Client: The target is a Cupin 2 conserved barrel domain-containing protein from Chloroflexota: MSARPGLEIFSWNQTGYKPLVFSHDWQVALLNWEPIFDLEKAGQIERHNHTDEVFVLVKGRAVLFCIAPDGEMQVENMLPNVVYNVTKGTWHNLLSTRDATWIIVENRDTHLSDAEYRQLSSSERSYLLSCLPEWIEG

The starting antibody Fv is: VH: EVQLVESGGGLVQPGGSLKLSCAASGFTFSFHSMNWVRQAPGKGLEWVARIYNKAYNYDTYYADSVKDRFTISRDDSKNTAYLQMNNLKTEDTAVYYCARGPPRGPEVIDYWGQGTLVTVSS VL: QTVVTQEPSLTVSPGGTVTLTCGSSTGADVRDYFVNWVQQKPGQAPRGLIGSTQSRISGTPARFSGSLLGGKAALTLSGVQPEDEAEYYCLLADIKYAVFGGGTKLTVL

Predicted structure:
């Protein structure tokens, strides 16, 4: 039985979410662009009901949009090296360029055991489109 | 509780066709990808096919052993996944399981049905 | 297609610790895949234990843990119970395909 090395080094170059580091209570993942982050595919949103989720944009351009419990939508044109914390119970998703990469920190196993999904309503989608930065539409 | 119930198995001759169904309940079926996995008698598990959800344009993928003979499909209004099996061969004899994938990506196969037996024999 | 290799059988005493491994015989890096571990007891349908390499599926006992070990994926059972006697399959998945290993028969005695 080999011992765990003192330094573990991970990368992820494929599409989508990959959890890489697991601790007692938290995990760190890399997220790369996936098809649902294209504007024409925008519709599915998610929330975590027990814990927060942290996003840090590393590369590319991205929008993080959130719907608070009172229904208010916040649309953020993300900046690199800024910490965005999506608080528990907040609906959210991303739009991005295809080269976008994020670091994600969240509670262990959240992405499998504490994820709820729904579709944007027509009014929610219309509002999102009205708030987008110019780069996303071309 | 998540439930997956396969049906449509039976005895079929080589060259024949059969369509399997997987009825889902206890979760929002339309958000999940779905998989078929088979197990020949006395053998291990073999992944057969995957279908993604609407957000992923219902993309489908197949193991080489069944490509061009099998077609995975779904009807979200009926909470049901399907496996159309054509040009069946004796090596397709197996218990066929449907199994639930996640709403995003291919990360996990978490819940399994009890399976339905397909026997391909002359 | 990638060929996935597992130990054919392993034996462990009740209360002991055992580690099952999962690698590619063609040299593909297991870190490029999502690793799942699946338990199957005789005459029963398979049951998912671990997804995404190290994440426990709901209902998986804490004595099961997933990890990466020496270029392979690993499933470690600490404090093995008699009911853990089963066949354990690993699955390497990517966006398109998935491949099961041949399975490891775990005997508890």
């Amino acid at each position: 039985m080999s011992a765990r090395p003192g330094l573990e080094i991970f990368s992820w170059n494929q599409t989508g979410y990959k959890p890489l580091v697991f601790s007692h209570d938290w995990q760190v993942a890399l997220l790369n662009w996936e098809p649902i982050f294209d504007l024409e595919k925008a519709g599915q949103i998610e929330r975590h009901n027990h814990t927060d989720e942290v996003f840090v944009l590393v590369k590319g351009r991205a929008v993080l949009f959130c719907i608070a419990p009172d229904g208010e939508m916040q649309v953020e044109n993300m900046l690199p090296n800024v910490v965005y914390n999506v608080t528990k119970g907040t609906w959210h998703n991303l739009l991005s360029t295809r080269d976008a990469t994020w670091i994600i920190v969240e509670n262990r196993d959240t992405h499998l055991s504490d994820a709820e999904y729904r579709q944007l309503s027509s009014s929610e989608r219309s509002y999102l489109l009205s708030c987008l930065p110019e780069w996303i539409e071309g | 509780e998540v439930q997956l119930v396969e049906s449509g198995g039976g005895l079929v001759q080589p060259g024949g066709s059969l369509k399997l169904s997987c009825a889902a309940s206890g979760f929002t079926f339309s958000f999940h990808s779905m998989n078929w996995v088979r197990q020949a008698p006395g053998k291990g598990l073999e992944w057969v096919a995957r279908i993604y959800n609407k957000a992923y344009n219902y993309d489908t993928y197949y193991a080489d052993s069944v490509k061009d003979r099998f077609t995975i499909s779904r009807d979200d209004s009926k909470n049901t996944a399907y496996l159309q099996m054509n040009n069946l061969k004796t090596e397709d004899t197996a218990v066929y399981y449907c199994a639930r994938g996640p709403p995003r990506g291919p990360e996990v196969i978490d819940y399994w049905g009890q399976g339905t037996l397909v026997t391909v024999s002359s | 297609q990638t060929v996935v290799t597992q130990e054919p059988s392993l034996t462990v005493s009740p209360g002991g610790t055992v580690t099952l491994t999962c690698g590619s015989s063609t040299g593909a890096d297991v870190r490029d895949y999502f690793v799942n571990w699946v338990q199957q007891k005789p005459g029963q349908a398979p049951r998912g234990l671990i997804g995404s390499t190290q994440s426990r599926i709901s209902g998986t006992p804490a004595r099961f843990s997933g990890s990466l070990l020496g270029g392979k994926a690993a499933l470690t059972l600490s404090g093995v119970q008699p009911e853990d006697e089963a066949e354990y399959y690993c699955l390497l998945a990517d966006i398109k395909y998935a491949v099961f290993g041949g399975g490891t028969k775990l005997t508890v005695l």

How does it sit?

Consultant: All structures and outcomes here are computed predictions, with nothing measured in a lab. Numbering is sequential along each chain, and residues without a chain label are the target's.

Heavy-chain Phe31 rests against Gln44, Tyr117, Arg118 and Gln119, while heavy-chain Arg104 forms salt bridges with Glu34 and Glu46. Light-chain CDR1 meets Trp12, Gln14 and Lys18, and light-chain CDR2 meets Phe22, Arg108 and Asp109. Each step modifies the template, the best design so far.

Client: What about heavy-chain glutamate 107 to isoleucine, with light-chain threonine 53 to glycine and serine 55 to histidine?

Consultant: The glutamate hydrogen-bonds to His111, the threonine grazes Lys18, and the serine hydrogen-bonds to Asp109. Predicted binding is weaker. Histidine keeps the Asp109 bond and adds packing, but isoleucine and glycine find no steady partners, which may outweigh that.

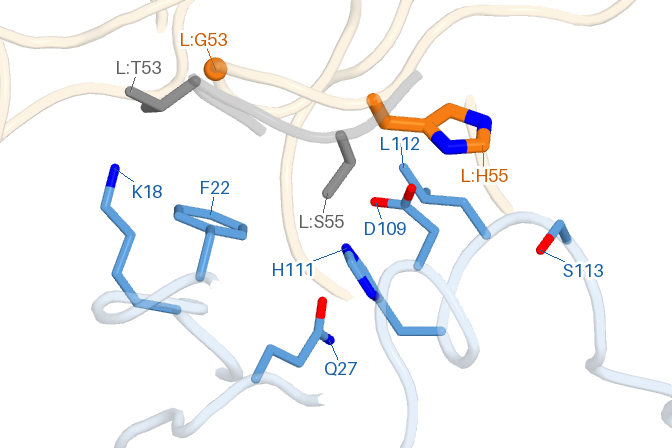
Light-chain serine 55 to histidine and threonine 53 to glycine, with old side chains gray, new ones orange, and target residues including Lys18 and Asp109 blue. Here and below, any dashes link polar atoms that lie close in one sampled model; a bond that most other predictions lack is treated as absent in the text.

Client: And heavy-chain asparagine 57 to aspartate, with light-chain threonine 53 to glutamine?

Consultant: The asparagine has no steady contact, and the threonine grazes Lys18. This is a predicted gain, so both swaps enter the template. Aspartate forms a salt bridge with Lys41, and the longer glutamine lies against Lys18 and Phe22. Either could be responsible.

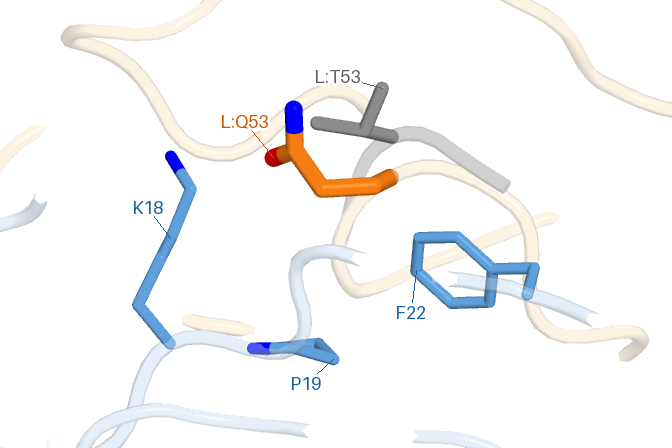
Light-chain threonine 53 to glutamine, beside Lys18, Pro19 and Phe22.

Client: Heavy-chain tyrosine 56 to phenylalanine and proline 103 to threonine, with light-chain arginine 56 to histidine?

Consultant: The tyrosine hydrogen-bonds to Glu34 and touches Pro35 and Ile36, the proline rests on Tyr117, and the arginine brushes Asp109. This scores below the template. Threonine adds a hydrogen bond to Tyr117, but phenylalanine lacks the hydroxyl for Glu34. That, or losing proline's rigidity, may be the cost.

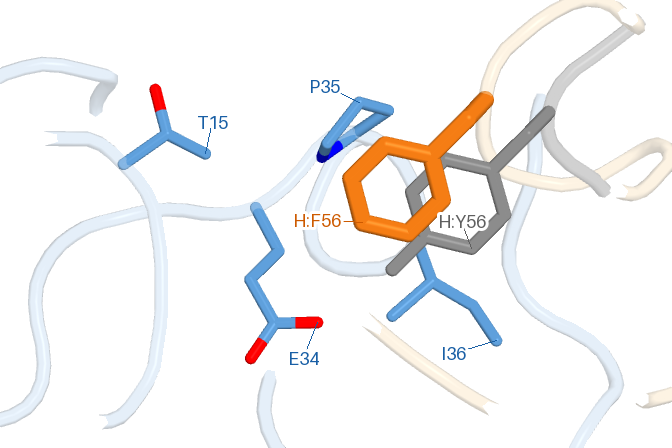
Heavy-chain tyrosine 56 to phenylalanine, beside Glu34, Pro35 and Ile36.

Client: How about light-chain arginine 31 to tryptophan, glutamine 53 to glutamate and glutamine 54 to asparagine?

Consultant: The arginine bonds to Ile9's backbone and Lys18, and touches Phe10. Both glutamines touch Phe22, the first also meeting Lys18 and the second Arg108. The step is a predicted loss. Glutamate pairs with Lys18, but tryptophan retains only Phe10, so lost hydrogen bonds may contribute.

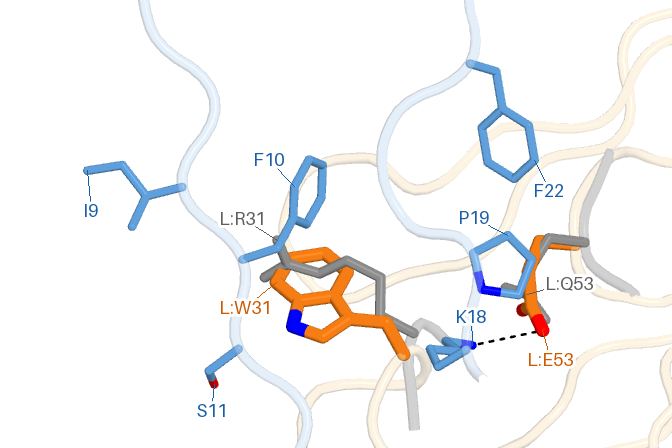
Light-chain arginine 31 to tryptophan and glutamine 53 to glutamate, near Phe10, Lys18 and Phe22.

Client: Light-chain arginine 31 to asparagine and glutamine 54 to glutamate?

Consultant: The arginine contacts Ile9, Phe10 and Lys18, and the glutamine Phe22 and Arg108. Predicted binding is about the same, so the template stays. Glutamate gains a salt bridge with Arg108 while asparagine gives up Ile9 and Phe10, possibly an even trade.

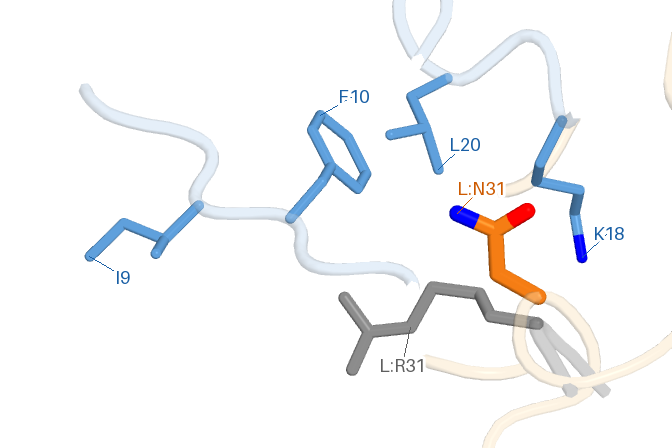
Light-chain arginine 31 to asparagine, beside Ile9, Phe10 and Lys18.

Client: What if those two swaps come with heavy-chain glutamate 107 to tyrosine?

Consultant: That glutamate now only skims Tyr17, His111 and Leu112. Predicted binding is stronger, and all three swaps carry forward. The tyrosine packs against His111 and Leu112. Since the other two were neutral together, its ring probably makes the difference by covering this partly nonpolar patch.

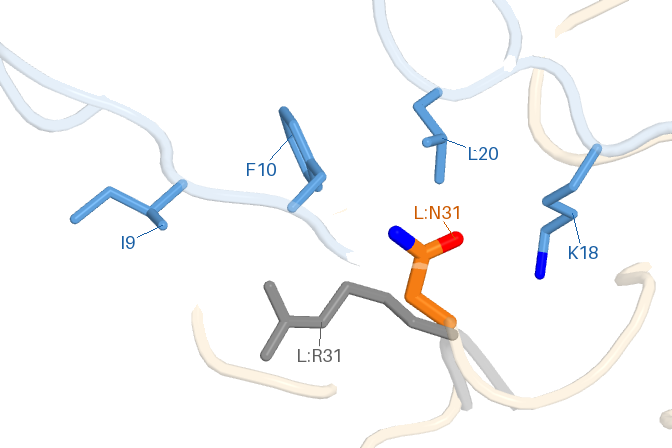
Light-chain arginine 31 to asparagine, with Ile9, Phe10, Lys18 and Leu20.

Client: Heavy-chain proline 103 to isoleucine and tyrosine 107 to histidine, with light-chain aspartate 32 to threonine?

Consultant: The proline contacts Gln44 and Tyr117, the tyrosine covers His111 and Leu112, and the aspartate makes a backbone bond to Gln14. A predicted loss follows. Threonine keeps that bond, but histidine shifts to Tyr17 and several heavy-chain contacts with Gln44 vanish, suggesting a poorer heavy-chain fit.

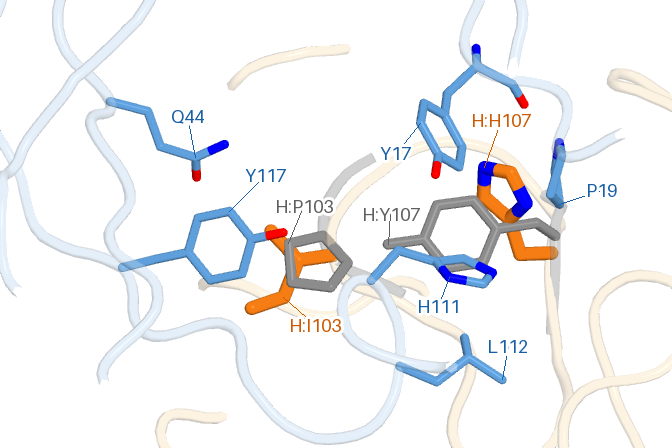
Heavy-chain tyrosine 107 to histidine and proline 103 to isoleucine, near Tyr17, Gln44, His111 and Tyr117.

Client: And heavy-chain valine 108 to tyrosine, with light-chain tyrosine 33 to glutamine and isoleucine 57 to tyrosine?

Consultant: The valine touches Leu112, the tyrosine's backbone bonds to Lys18, and the isoleucine has no steady partner. The variant scores below the template. Glutamine keeps the bond and both new tyrosines reach Leu112, but heavy-chain Tyr107 leaves His111, perhaps through crowding.

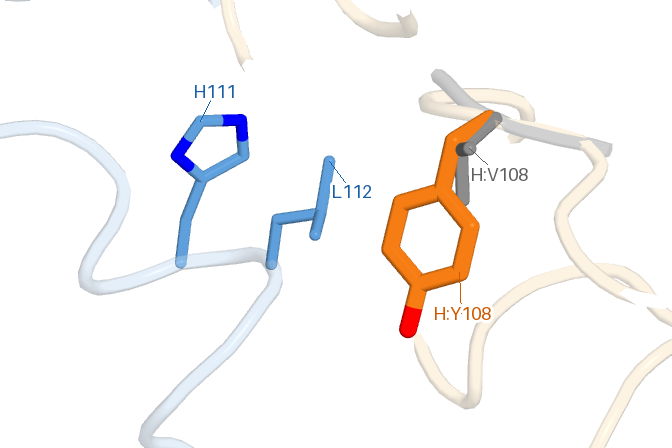
Heavy-chain valine 108 to tyrosine, beside His111 and Leu112.

Client: Light-chain phenylalanine 34 to tryptophan and arginine 56 to glutamate?

Consultant: The phenylalanine lies against Trp12 and Lys18, and the arginine brushes Asp109 and Leu112. This scores about level with the template, which stays. Tryptophan keeps the packing and bonds to Tyr17's backbone, while glutamate's backbone bonds to Asp109. Light-chain Glu54 loses its Arg108 salt bridge, which may offset them.

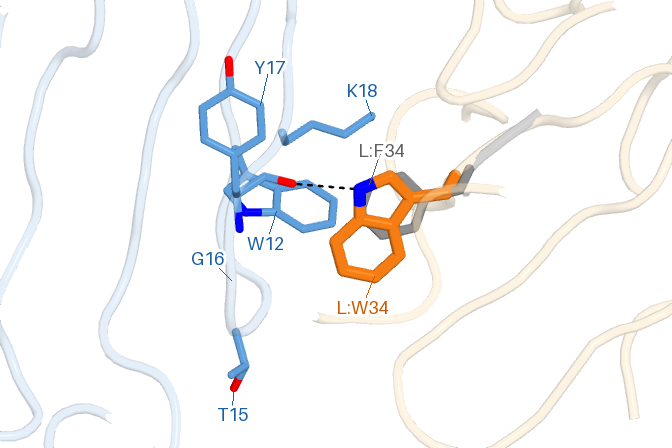
Light-chain phenylalanine 34 to tryptophan, beside Trp12, Tyr17 and Lys18.

Client: How does heavy-chain tyrosine 107 to lysine fare, with light-chain serine 55 to threonine and isoleucine 57 to valine?

Consultant: The tyrosine covers His111 and Leu112, the serine bonds to Asp109 and touches Leu112, and the isoleucine lacks a steady contact. Predicted binding is much weaker. Lysine finds no lasting partner, threonine packs without the hydrogen bond, and valine only grazes Leu112. Losing the ring and that bond plausibly explains it.

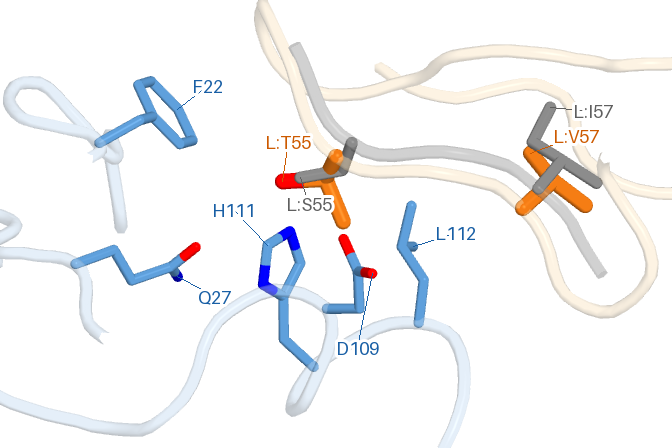
Light-chain serine 55 to threonine and isoleucine 57 to valine, near Asp109, His111 and Leu112.

Client: Heavy-chain glycine 105 to alanine, with light-chain asparagine 31 to arginine and isoleucine 95 to leucine?

Consultant: Only the asparagine has a steady contact, a backbone bond to Lys18. This scores above the template and replaces it. Arginine recovers Ile9 and Phe10, leucine reaches Gln14, and alanine skims His111 and Leu112. Neighbouring heavy-chain Arg104 gains Tyr17 and His111, so alanine may steady the loop, though no swap is isolated.

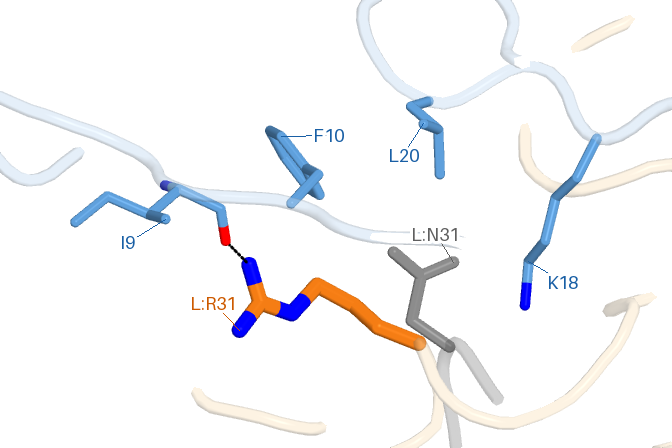
Light-chain asparagine 31 to arginine, beside Ile9, Phe10 and Lys18.

Client: Light-chain phenylalanine 34 to isoleucine, glutamate 54 to phenylalanine and arginine 56 to asparagine?

Consultant: The phenylalanine touches Trp12 and Lys18, the glutamate pairs with Arg108, and the arginine now pairs with Asp109. The predicted loss is large. Isoleucine keeps both partners and the new phenylalanine meets Leu20 and Phe22, but both salt bridges disappear, a likely cause.

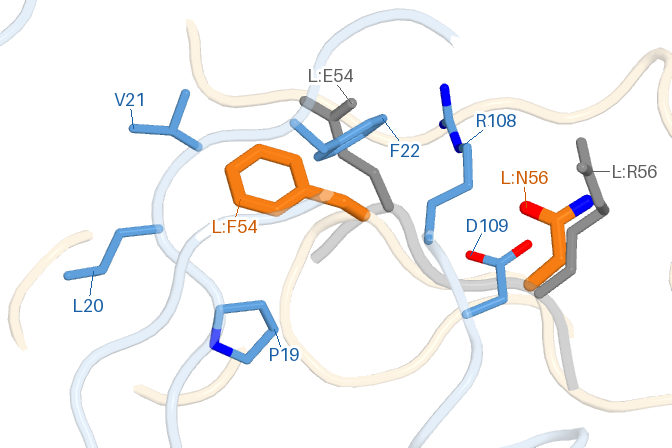
Light-chain glutamate 54 to phenylalanine and arginine 56 to asparagine, near Phe22, Arg108 and Asp109.

Client: What about heavy-chain phenylalanine 31 to serine, with light-chain phenylalanine 34 to arginine?

Consultant: The first ring spans Gln44 and Tyr117 through Gln119, the second Trp12 and Lys18. This scores far below the template. Serine offers only a hydrogen bond to Gln44, and arginine brings positive charge close to Lys18. Lost packing and repulsion could both contribute.

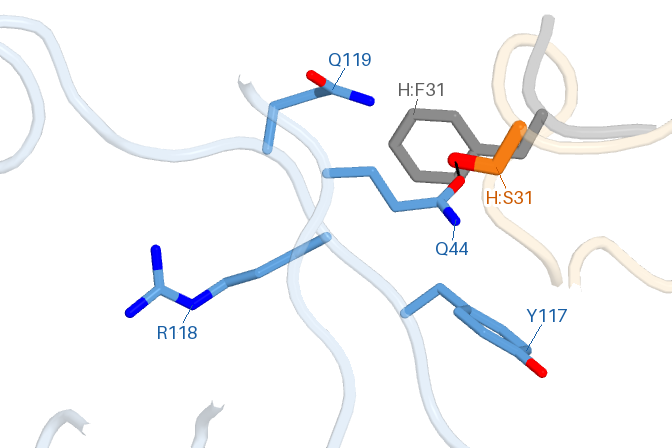
Heavy-chain phenylalanine 31 to serine, beside Gln44, Tyr117, Arg118 and Gln119.

Client: Heavy-chain phenylalanine 31 to leucine and proline 103 to tryptophan, with light-chain isoleucine 57 to tryptophan?

Consultant: The phenylalanine covers that same strand surface, the proline touches Tyr117, and the isoleucine grazes Leu112 and Ser113. Predicted binding is far weaker. Both tryptophans add packing, but leucine reaches only Gln44, and heavy-chain Arg104 loses its backbone bond to Tyr117. Extra bulk apparently cannot replace the original fit.

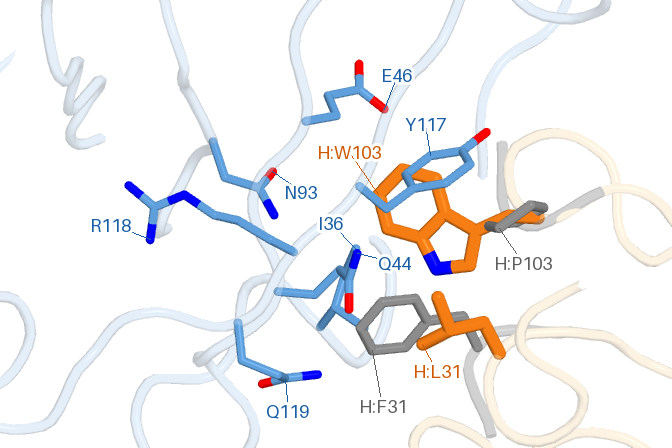
Heavy-chain phenylalanine 31 to leucine and proline 103 to tryptophan, near Ile36, Gln44, Glu46 and Tyr117.

Client: Light-chain arginine 31 to asparagine and leucine 95 to lysine?

Consultant: The arginine contacts Ile9, Phe10 and Lys18, and the leucine Gln14. There is little predicted change, and the template stays. Of those contacts only the backbone bond to Lys18 survives. The others therefore seem dispensable, hinting that heavy-chain Ala105 matters in the earlier gain.

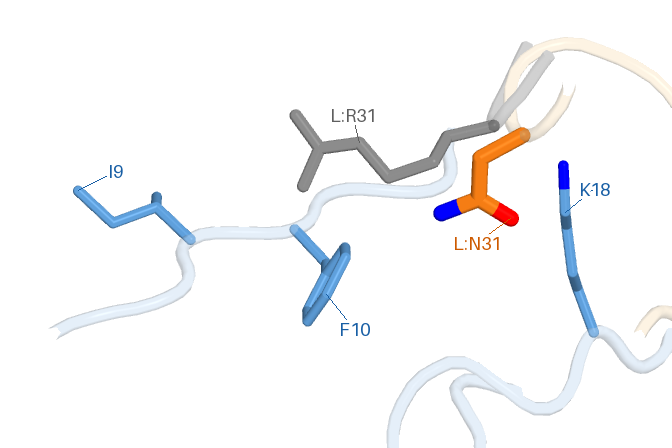
Light-chain arginine 31 to asparagine, near Ile9, Phe10 and Lys18.

Client: Heavy-chain aspartate 57 to glutamine and proline 103 to leucine, with light-chain arginine 56 to asparagine?

Consultant: The aspartate pairs with Lys41, the proline touches Tyr117, and the arginine pairs with Asp109. The result is a large predicted loss. Leucine adds Ala115 and glutamine still touches Lys41, but both salt bridges go, as does the one between heavy-chain Arg104 and Glu34. Lost charge pairing probably dominates.

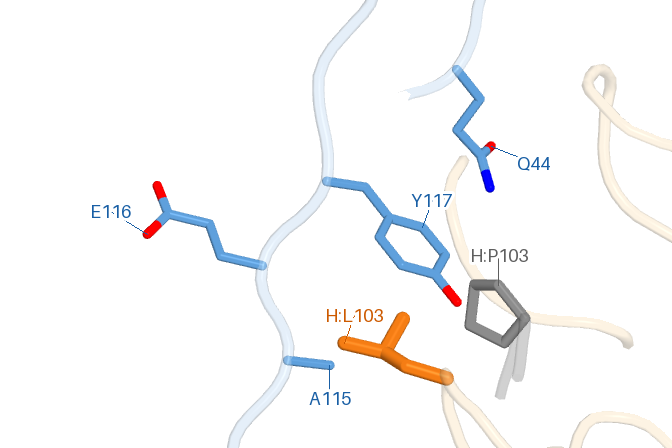
Heavy-chain proline 103 to leucine, beside Gln44, Ala115 and Tyr117.

Client: And heavy-chain tyrosine 56 to phenylalanine, with light-chain phenylalanine 34 to tyrosine and serine 52 to valine?

Consultant: The tyrosine touches Pro35, the phenylalanine Trp12 and Lys18, and the serine touches Pro19 and bonds to His111. This scores far below the template. The new phenylalanine keeps Pro35 and the new tyrosine bonds to Tyr17's backbone. However, valine lacks the hydroxyl for His111, and heavy-chain Arg104 loses its bonds to Glu34 and Tyr117, which may outweigh its new salt bridge with the target's Glu53.

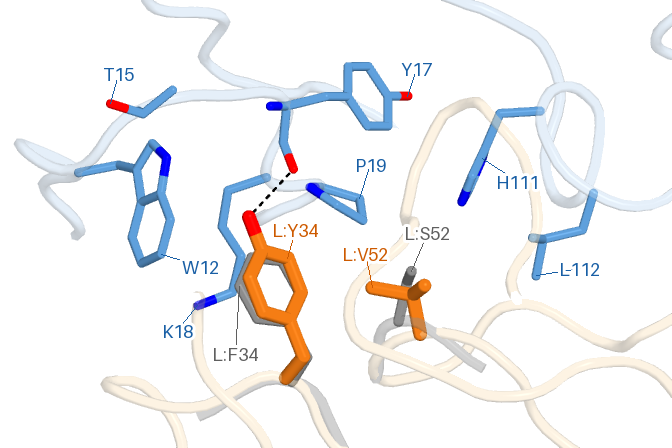
Light-chain phenylalanine 34 to tyrosine and serine 52 to valine, near Trp12, Tyr17, Pro19 and His111.

Client: Which design is best overall?

Consultant: It is the current template: VH: EVQLVESGGGLVQPGGSLKLSCAASGFTFSFHSMNWVRQAPGKGLEWVARIYNKAYDYDTYYADSVKDRFTISRDDSKNTAYLQMNNLKTEDTAVYYCARGPPRAPYVIDYWGQGTLVTVSS VL: QTVVTQEPSLTVSPGGTVTLTCGSSTGADVRDYFVNWVQQKPGQAPRGLIGSQESRISGTPARFSGSLLGGKAALTLSGVQPEDEAEYYCLLADLKYAVFGGGTKLTVL

It scores far above the start, with a confidently predicted interface. It differs by heavy-chain Asp57, Ala105 and Tyr107, and light-chain Gln53, Glu54 and Leu95.

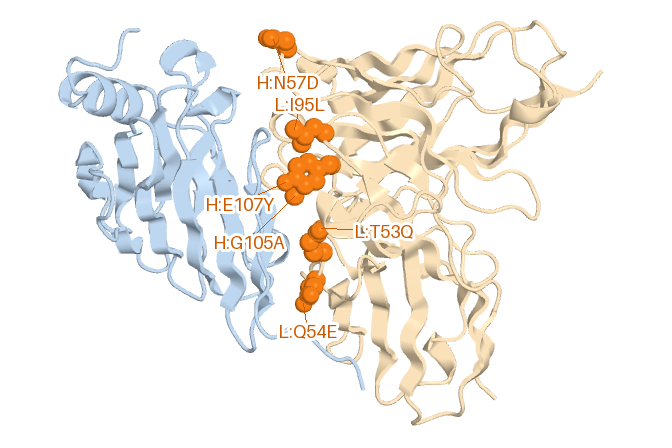
The whole final complex, with the target pale blue, the binder pale orange, and side chains differing from the start as orange spheres.

Client: So what does this target want from a binder?

Consultant: The predictions favor aromatic packing alongside matched charges, though grouped swaps leave individual credit uncertain. The favored rings are heavy-chain Phe31 over Gln44 and Tyr117 through Gln119, light-chain Phe34 or perhaps tryptophan against Trp12 and Lys18, and heavy-chain Tyr107, which ends up bonded to Tyr17's backbone.

The favored charge pairs are heavy-chain Asp57 with Lys41, heavy-chain Arg104 with Glu34 and Glu46, light-chain Glu54 with Arg108, and light-chain Arg56 with Asp109. Small hydrogen-bonding serines seem to suit light-chain 52 and 55, and every variant replacing heavy-chain Pro103 scores lower. Light-chain 31 and 95 look more tolerant.

The predictions disfavor removing several salt bridges, shrinking heavy-chain Phe31, putting positive charge at light-chain 34 beside Lys18, and crowding further large rings around Leu112.